Mutating a minibinder against a pyridoxamine 5'-phosphate oxidase N-terminal domain-containing protein

Target sequence: MAKMSKEVMDMFNDQSASKILATLDEKGTVNLAPKGTLSAIDEETIVFADIFGSKTNKNLEKTKKATALSFKFPPAGYQVKGTFQGFQTSGPLFDQFAKNVKEKMKLDVKGVGTIKVEEVFTVNPRDAAKK

Starting binder sequence: SVEFDLDDLDEMAFAPKYSKEFKKAMFDAIKKNADEFKKEYGVTFNIDESKNITITPDDGIEDINAMIALAMLISLARKQLQ

Predicted structure:
């Protein structure tokens, strides 16, 4: 399994980067959700806060497959693929996210999701434009 | 097809500082840049009556293209608010 380098972790922890979570349903249909709270807590773990999730949450529970993108233009960004590990609704990680989201956004957090990183890709806008 | 999770968009749009202005900036960016999204990424963003955004990729467009297009849309909307 691939691990995130410092550069990848820094991009996911950069609050100015655009953050997208992609999930799959049982039919293979992709759902995209902006998740501004996506961040890296260690070299193998991406986390995010669940505030309003609906279809994203159904997909994560059923298929466990998750793809996260953190992207700035320029330079480029990184895509991480992995397995959803579940939502935490209590504990230190949950408390940290709940406090931060409440202070910054005035919203309550329903849970904190974690993704075990399995693959890491560099993404360049030129490479993604129609091939 | 690729779907846009409305709950997560509402999270960004309804954050106290940016809820109304950010959503308007997203809609403005979709309308202003429709040709570029189509030509560069092969995707079309649509806005329905309930103010939901959907993504319609051209045939053969990979998921990563739609993800980057959405990331670009968010970046354009953020710049409008500066």

All structures and outcomes here come from computation, not from measurements of binding.

Q: The first candidate carries E11→I/P16→L. Binder E11, in the N-terminal loop, lies against target I51, and binder P16, in helix 1, against target K106. Should this be considered a predicted downgrade from the starting design?

A: Yes, a downgrade, so the starting design remains the current lead. I11 meets target P34, and L16 meets target F52 and L107. Binder D8, however, loses its salt bridge to target K35, which may cost more than the new hydrophobic contacts return.

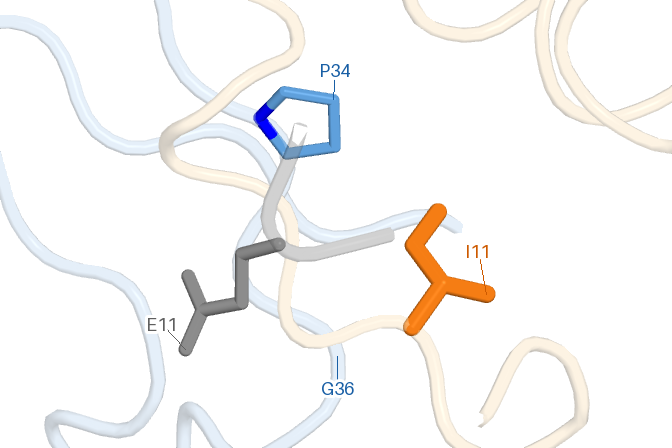
E11→I near target P34 and G36, with the old binder overlaid on the new pose; close-ups show old side chains in gray, new ones in orange and target residues in blue. These views use one predicted model apiece and draw its polar contacts as dashes; some don't hold up in repeat predictions, and the text doesn't count them.

Q: Binder S75, in helix 2, only grazes target S18. Briefly: S75→H and predicted binding?

A: It improves, and this candidate becomes the current lead. H75 rests against target F73. The imidazole ring probably reaches an aromatic surface that serine is too short to cover.

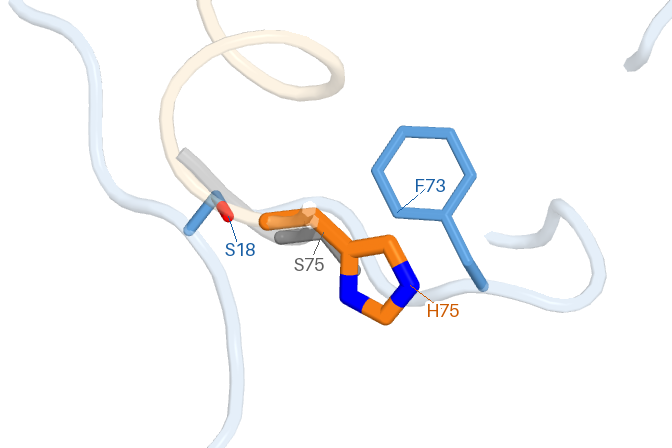
S75→H with target S18 and F73.

Q: Binder D8 touches target A33 and hydrogen-bonds to target T56. Binder E40, in helix 1, shares a backbone hydrogen bond with target K130, and binder I68, in helix 2, sits against target F71, V123 and A128. Hypothetically, would D8→G/E40→W/I68→H make predicted binding worse or better?

A: Much worse, and the mutations are dropped. The binder can no longer be placed reliably, so its new contacts are unknown. Losing the D8 side chain or putting a polar ring on a hydrophobic patch could each do harm, but the three changes cannot be separated.

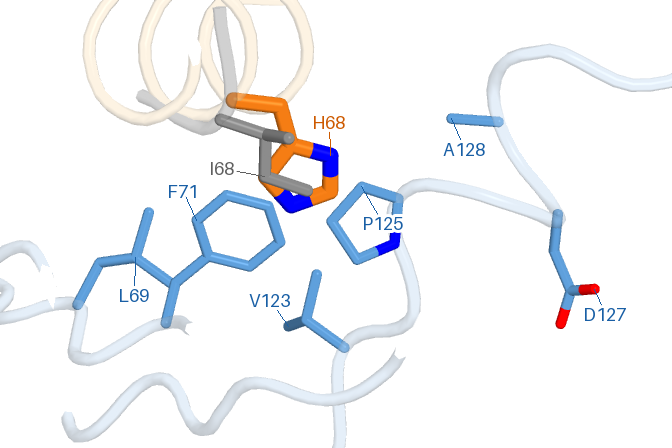
I68→H with target L69, F71, V123, P125, D127 and A128.

Q: Binder D8 and I68 keep those same partners, while binder E62, in the loop before helix 2, has no lasting contact. What would you expect D8→F/E62→G/I68→W to do to binding strength, if anything?

A: It is predicted to weaken it greatly, and the current lead stands. Again no trustworthy arrangement emerges. Phenylalanine cannot make the aspartate's hydrogen bond, and tryptophan may be too bulky at 68, though neither explanation is tested alone.

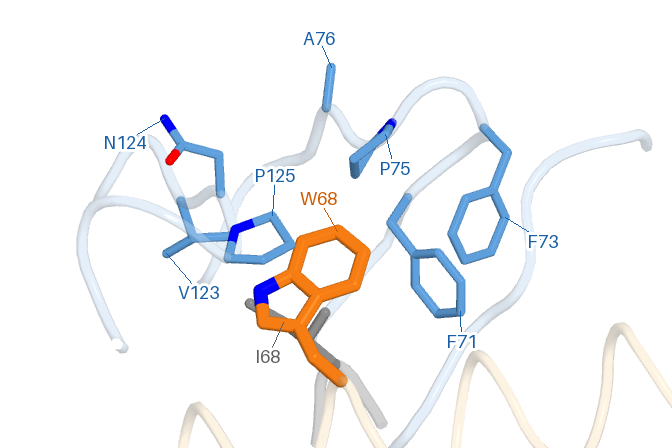
I68→W with nearby target residues, including F71, F73, V123 and P125.

Q: Binder R78, late in helix 2, hydrogen-bonds to the backbone of target A17. Should R78→M be considered a predicted downgrade from the current lead?

A: Yes, a large one, and R78 stays. M78 finds no stable partner, and the distant backbone hydrogen bond between binder D5 and target L32 also disappears. Arginine probably anchors this end of the helix by donating a hydrogen bond to the target's loop, which methionine's side chain cannot do.

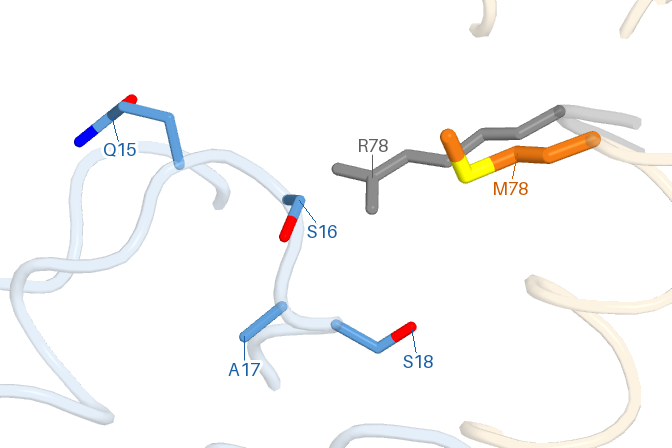
R78→M beside target Q15, S16, A17 and S18.

Q: In the binder's N-terminal loop, L9 touches target P34 and A13 has no regular partner. Binder D63, at the start of helix 2, lies against target V30. Briefly: L9→M/A13→F/D63→V and predicted binding?

A: It improves, and all three mutations are carried forward. M9 and V63 keep the same partners, F13 makes no consistent contact, and binder D8 gains a hydrogen bond to the backbone of target S54. Valine plausibly suits the nonpolar target V30 better than a carboxylate does, but the gain belongs to the set.

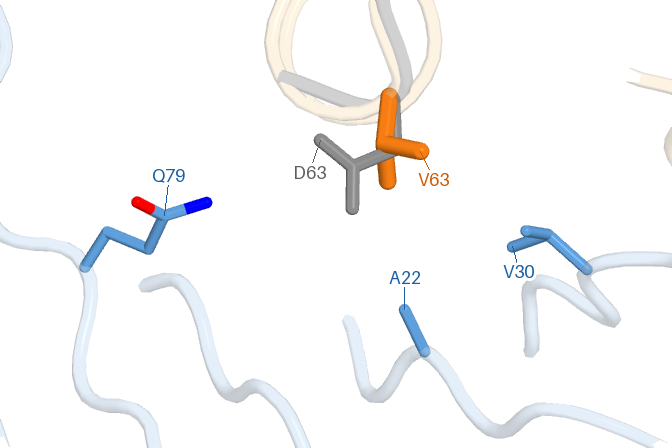
D63→V with target A22, V30 and Q79.

Q: Binder loop residues F4 and A15 touch target V30 and L32, and target M105, respectively. Binder L70, in helix 2, covers target I20, L32 and P34. Hypothetically, would F4→K/A15→I/L70→G make predicted binding worse or better?

A: Far worse, with no dependable model of the complex, so nothing is kept. Glycine removes a hydrophobic side chain and tends to destabilize helices, while lysine brings charge to a nonpolar surface. Either or both could be responsible.

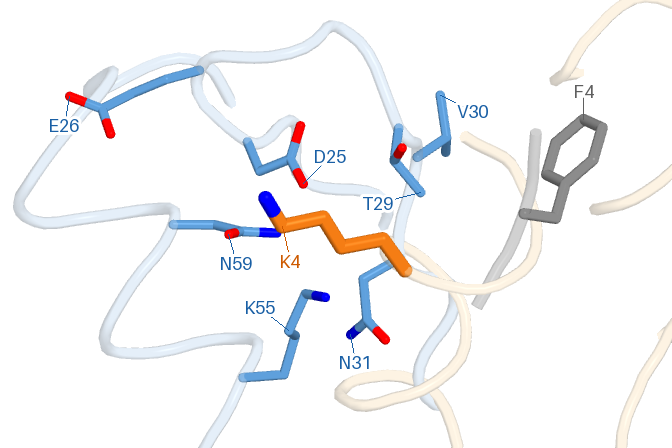
F4→K overlaid on the earlier design's pose, near target T29, V30, N31 and K55.

Q: Binder D10 touches target F52. Binder E11 now lies against target K35, I51 and F52, with a salt bridge to K35 and a hydrogen bond to the I51 backbone, though it is close to the like-charged target D50. Binder E40 retains its backbone bond to target K130. What would you expect D10→L/E11→Q/E40→D to do to binding strength?

A: The prediction is weaker binding, and the candidate is set aside. L10 loses touch with the target, Q11 keeps only target F52, and D40 just brushes target A129. The lost salt bridge and hydrogen bonds may together explain the decline in this pose.

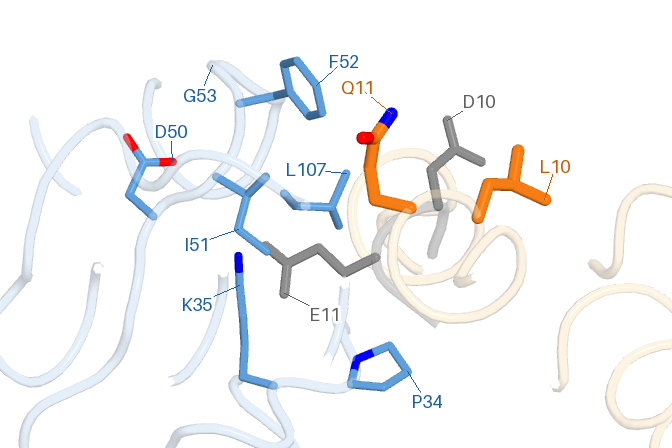
E11→Q and D10→L near target P34, K35, D50, I51 and F52.

Q: Binder I61, in the loop before helix 2, has no firm contact. Within that helix, A66 skims target L32 and A71 makes a backbone hydrogen bond to target S18. Should I61→V/A66→Q/A71→M be considered a predicted downgrade?

A: Yes, a severe one, so the current lead is unchanged. V61 and Q66 engage nothing consistently. M71 presses against target S18, K19, I20, L69, S70 and F71, and the binder shifts. More contact need not mean a better fit: larger side chains at 66 or 71 may push the helix out of place.

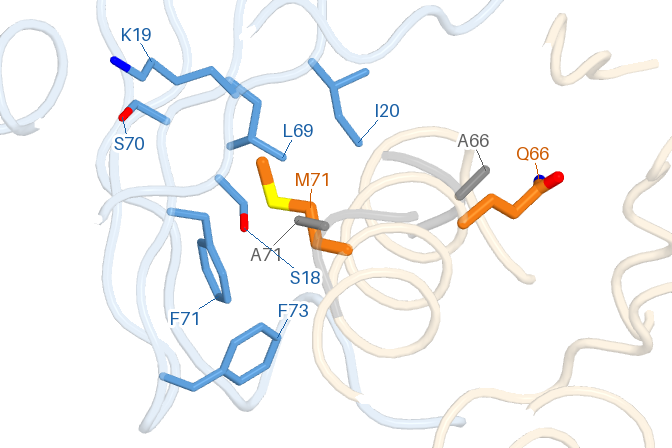
A71→M and A66→Q, with target residues including S18, I20, L69 and F71.

Q: Binder F4 rests on target V30 and L32, binder loop residue F14 on target F52, and binder I68 on target F71, V123 and A128. Briefly: F4→V/F14→Q/I68→M and predicted binding?

A: It improves, making this the current lead. V4 only just reaches target L32 and Q14 loses contact, while M68 spreads across target L69, F71, V123, N124 and P125. The binder shifts, and its E3 gains a backbone hydrogen bond with target L32 and a salt bridge to target K55. Flexible, nonpolar methionine may fit its patch well, though the rearranged loop could matter as much.

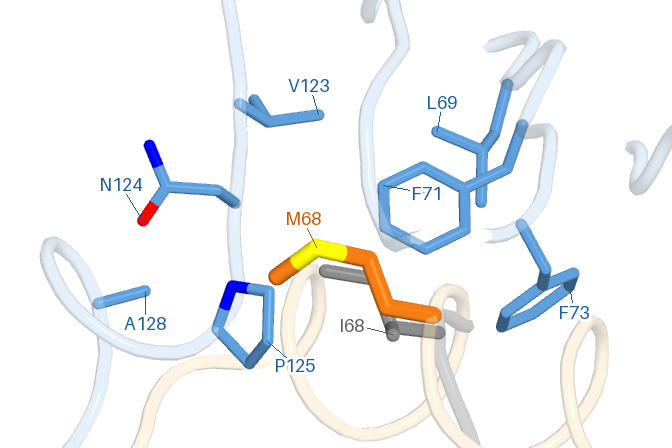
I68→M with target L69, F71, F73, V123, N124, P125 and A128.

Q: Binder M12, in the N-terminal loop, makes only glancing contact with target M105. Hypothetically, would M12→G make predicted binding worse or better?

A: Neither, and the current lead is retained. G12 lightly touches target G36, T37 and M105, while binder F13 settles against target T37 and F97. The methionine seems dispensable here, and the added contacts bring no clear gain.

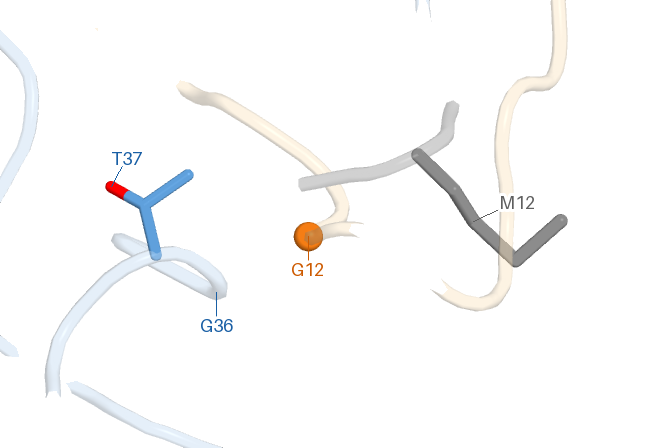
M12→G near target G36 and T37, with the old binder overlaid on the new pose.

Q: Binder A66, in helix 2, is at the edge of contact with target L32. What would you expect A66→F to do to binding strength, if anything?

A: It is predicted to weaken it sharply, so alanine stays. F66 still only skims target L32, and the modest contact changes elsewhere do not explain so large a drop. Since the glutamine at 66 was also part of a poor candidate, this position may lack room for a big side chain.

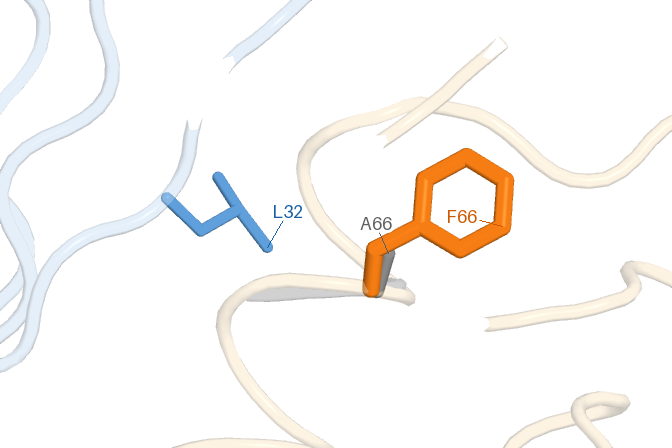
A66→F beside target L32.

Q: Binder E3 touches target T29, shares backbone hydrogen bonds with target V30 and L32, and forms a salt bridge to target K55. Binder E11 now only brushes target K19, P34, G36 and M105, and binder M12 brushes M105. Should E3→P/E11→L/M12→G be considered a predicted downgrade?

A: No, an upgrade, and all three are adopted. P3 keeps the backbone bond to target L32, while L11 and G12 touch the target lightly. Binder D5 gains a hydrogen bond to target N31, and binder D8 a backbone bond to target K35. M12→G alone changed little, so the other mutations probably contribute. Proline may stiffen the loop, and E11 no longer had a salt bridge to lose.

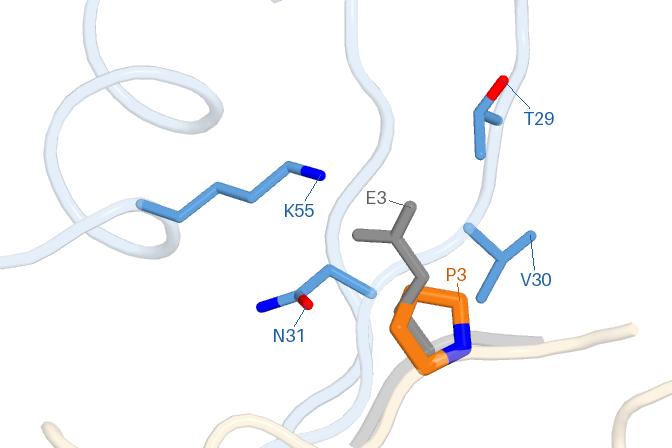
E3→P with target T29, V30, N31 and K55.

Q: Binder I61 now touches target A129, binder M68 covers target L69, F71, V123, N124 and P125, and binder M72, in helix 2, meets target F73. Briefly: I61→F/M68→K/M72→I and predicted binding?

A: It is impaired, and none of these is kept. F61 meets target A128, and I72 meets target F71 and F73. K68 retains target F71 and V123 and hydrogen-bonds to the target N124 backbone, but gives up L69 and P125. Placing a charge on this largely nonpolar patch is a plausible, though unisolated, cost.

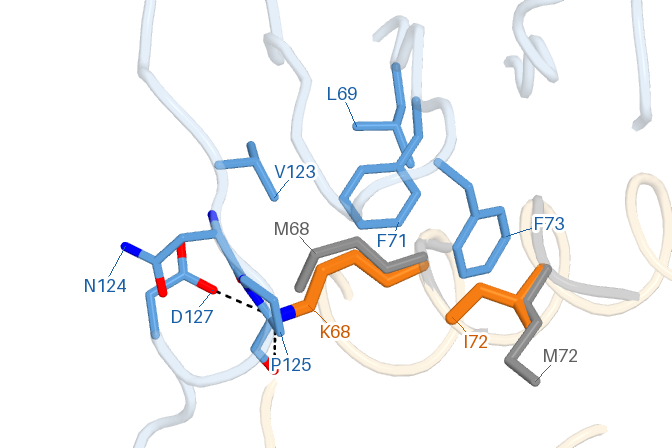
M68→K and M72→I near target L69, F71, F73, V123 and N124.

Q: Neither binder A15, just before helix 1, nor binder S19, within it, holds a consistent contact. Hypothetically, would A15→S/S19→I make predicted binding worse or better?

A: Better, and this pair enters the current lead. S15 grazes target K104 and I19 grazes target M105, while binder P16 gains contact with M105 and binder I74 with target I20. Helix 1 may sit more comfortably against the target, but such light contacts leave the cause uncertain.

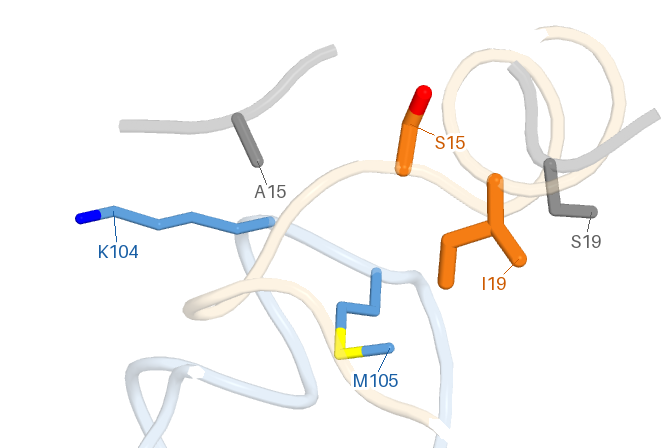
A15→S and S19→I near target K104 and M105, with the old binder overlaid on the new pose.

Q: Binder V4 lightly touches target L32 and P34. Binder D8 forms a salt bridge and a backbone hydrogen bond with target K35, touches target S54 and hydrogen-bonds to target T56, despite the nearby negative charge of target D50. Binder R78 bonds to the backbone of target S16 and A17. What would you expect V4→A/D8→H/R78→P to do to binding strength?

A: The prediction is much weaker binding, and the candidate is discarded. A4 brushes target L32, H8 lies against target F52 and S54 without the polar bonds, and P78 loses contact. Replacing R78 was already very costly alone, and proline also disrupts helices, so the share due to H8 is unknown.

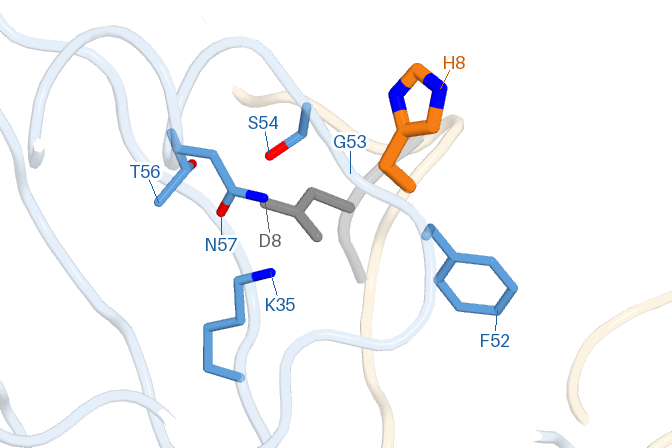
D8→H with target K35, F52, G53, S54, T56 and N57.

Q: Binder D10 now shares backbone hydrogen bonds with target P34 and G36 and lies against target K35 and T37. Its side chain hydrogen-bonds to the backbone of G36 and T37 and to the T37 side chain. Should D10→T be considered a predicted downgrade?

A: Yes, a downgrade, and D10 stays. T10 preserves the bonds to target P34 and G36 and touches target F52, but loses those to target T37. A carboxylate can probably satisfy more of this loop's hydrogen-bond donors than a hydroxyl can.

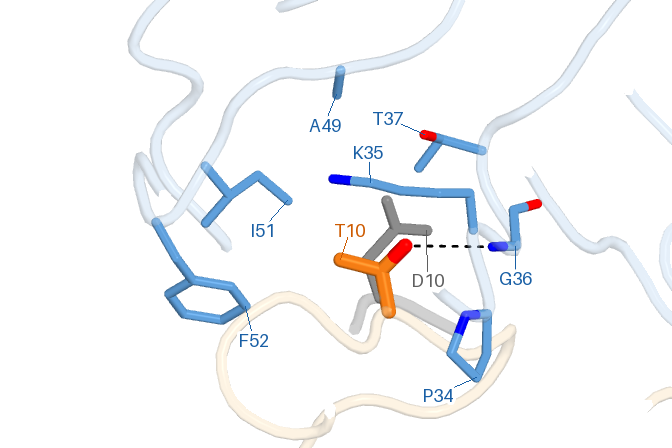
D10→T near target P34, K35, G36, T37 and F52.

The best design overall is the candidate that added A15→S/S19→I. It is predicted to bind far better than the starting design, and its interface is modelled with confidence. It carries E3→P/F4→V/L9→M/E11→L/M12→G/A13→F/F14→Q/A15→S/S19→I/D63→V/I68→M/S75→H.

Final binder sequence: SVPVDLDDMDLGFQSPKYIKEFKKAMFDAIKKNADEFKKEYGVTFNIDESKNITITPDDGIEVINAMMALAMLIHLARKQLQ

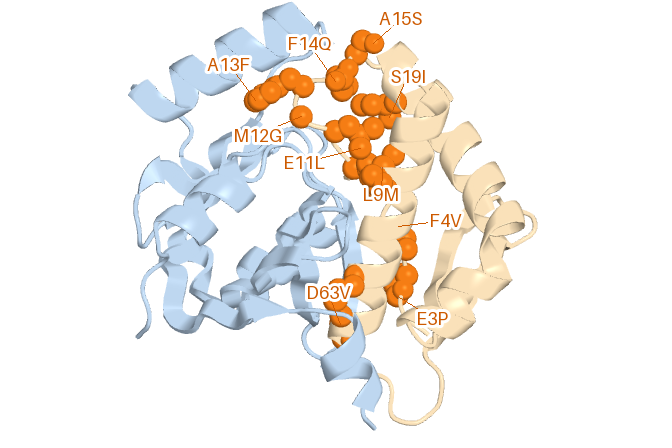
The whole final complex, with the target in pale blue, the binder in pale orange and side chains that differ from the start as orange spheres.

The predictions favor a binder whose helix 2 lays nonpolar side chains across the target's strands. Binder V63, I64, M67, M68, L70 and I74 cover a surface that includes target I20, V30, L32, L69, F71 and V123, while binder M72 and H75 meet target F73. Single mutations support histidine over serine at 75 and arginine at 78, where it bonds to the backbone of target S16 and A17.

They also favor an N-terminal loop held by hydrogen bonds. Binder P3 and D5 pair with the target L32 backbone, binder D8 engages target K35 and T56, and binder D10 engages target G36 and T37. Binder F13 adds an aromatic contact with target F97 and V101.

The predictions argue against removing R78, swapping D10 for threonine or putting bulk at binder position 66. Less certainly, because these changes came in groups, they disfavor replacing D8, glycine at 70, a large side chain at 71, and a charged or ring-bearing residue at 68.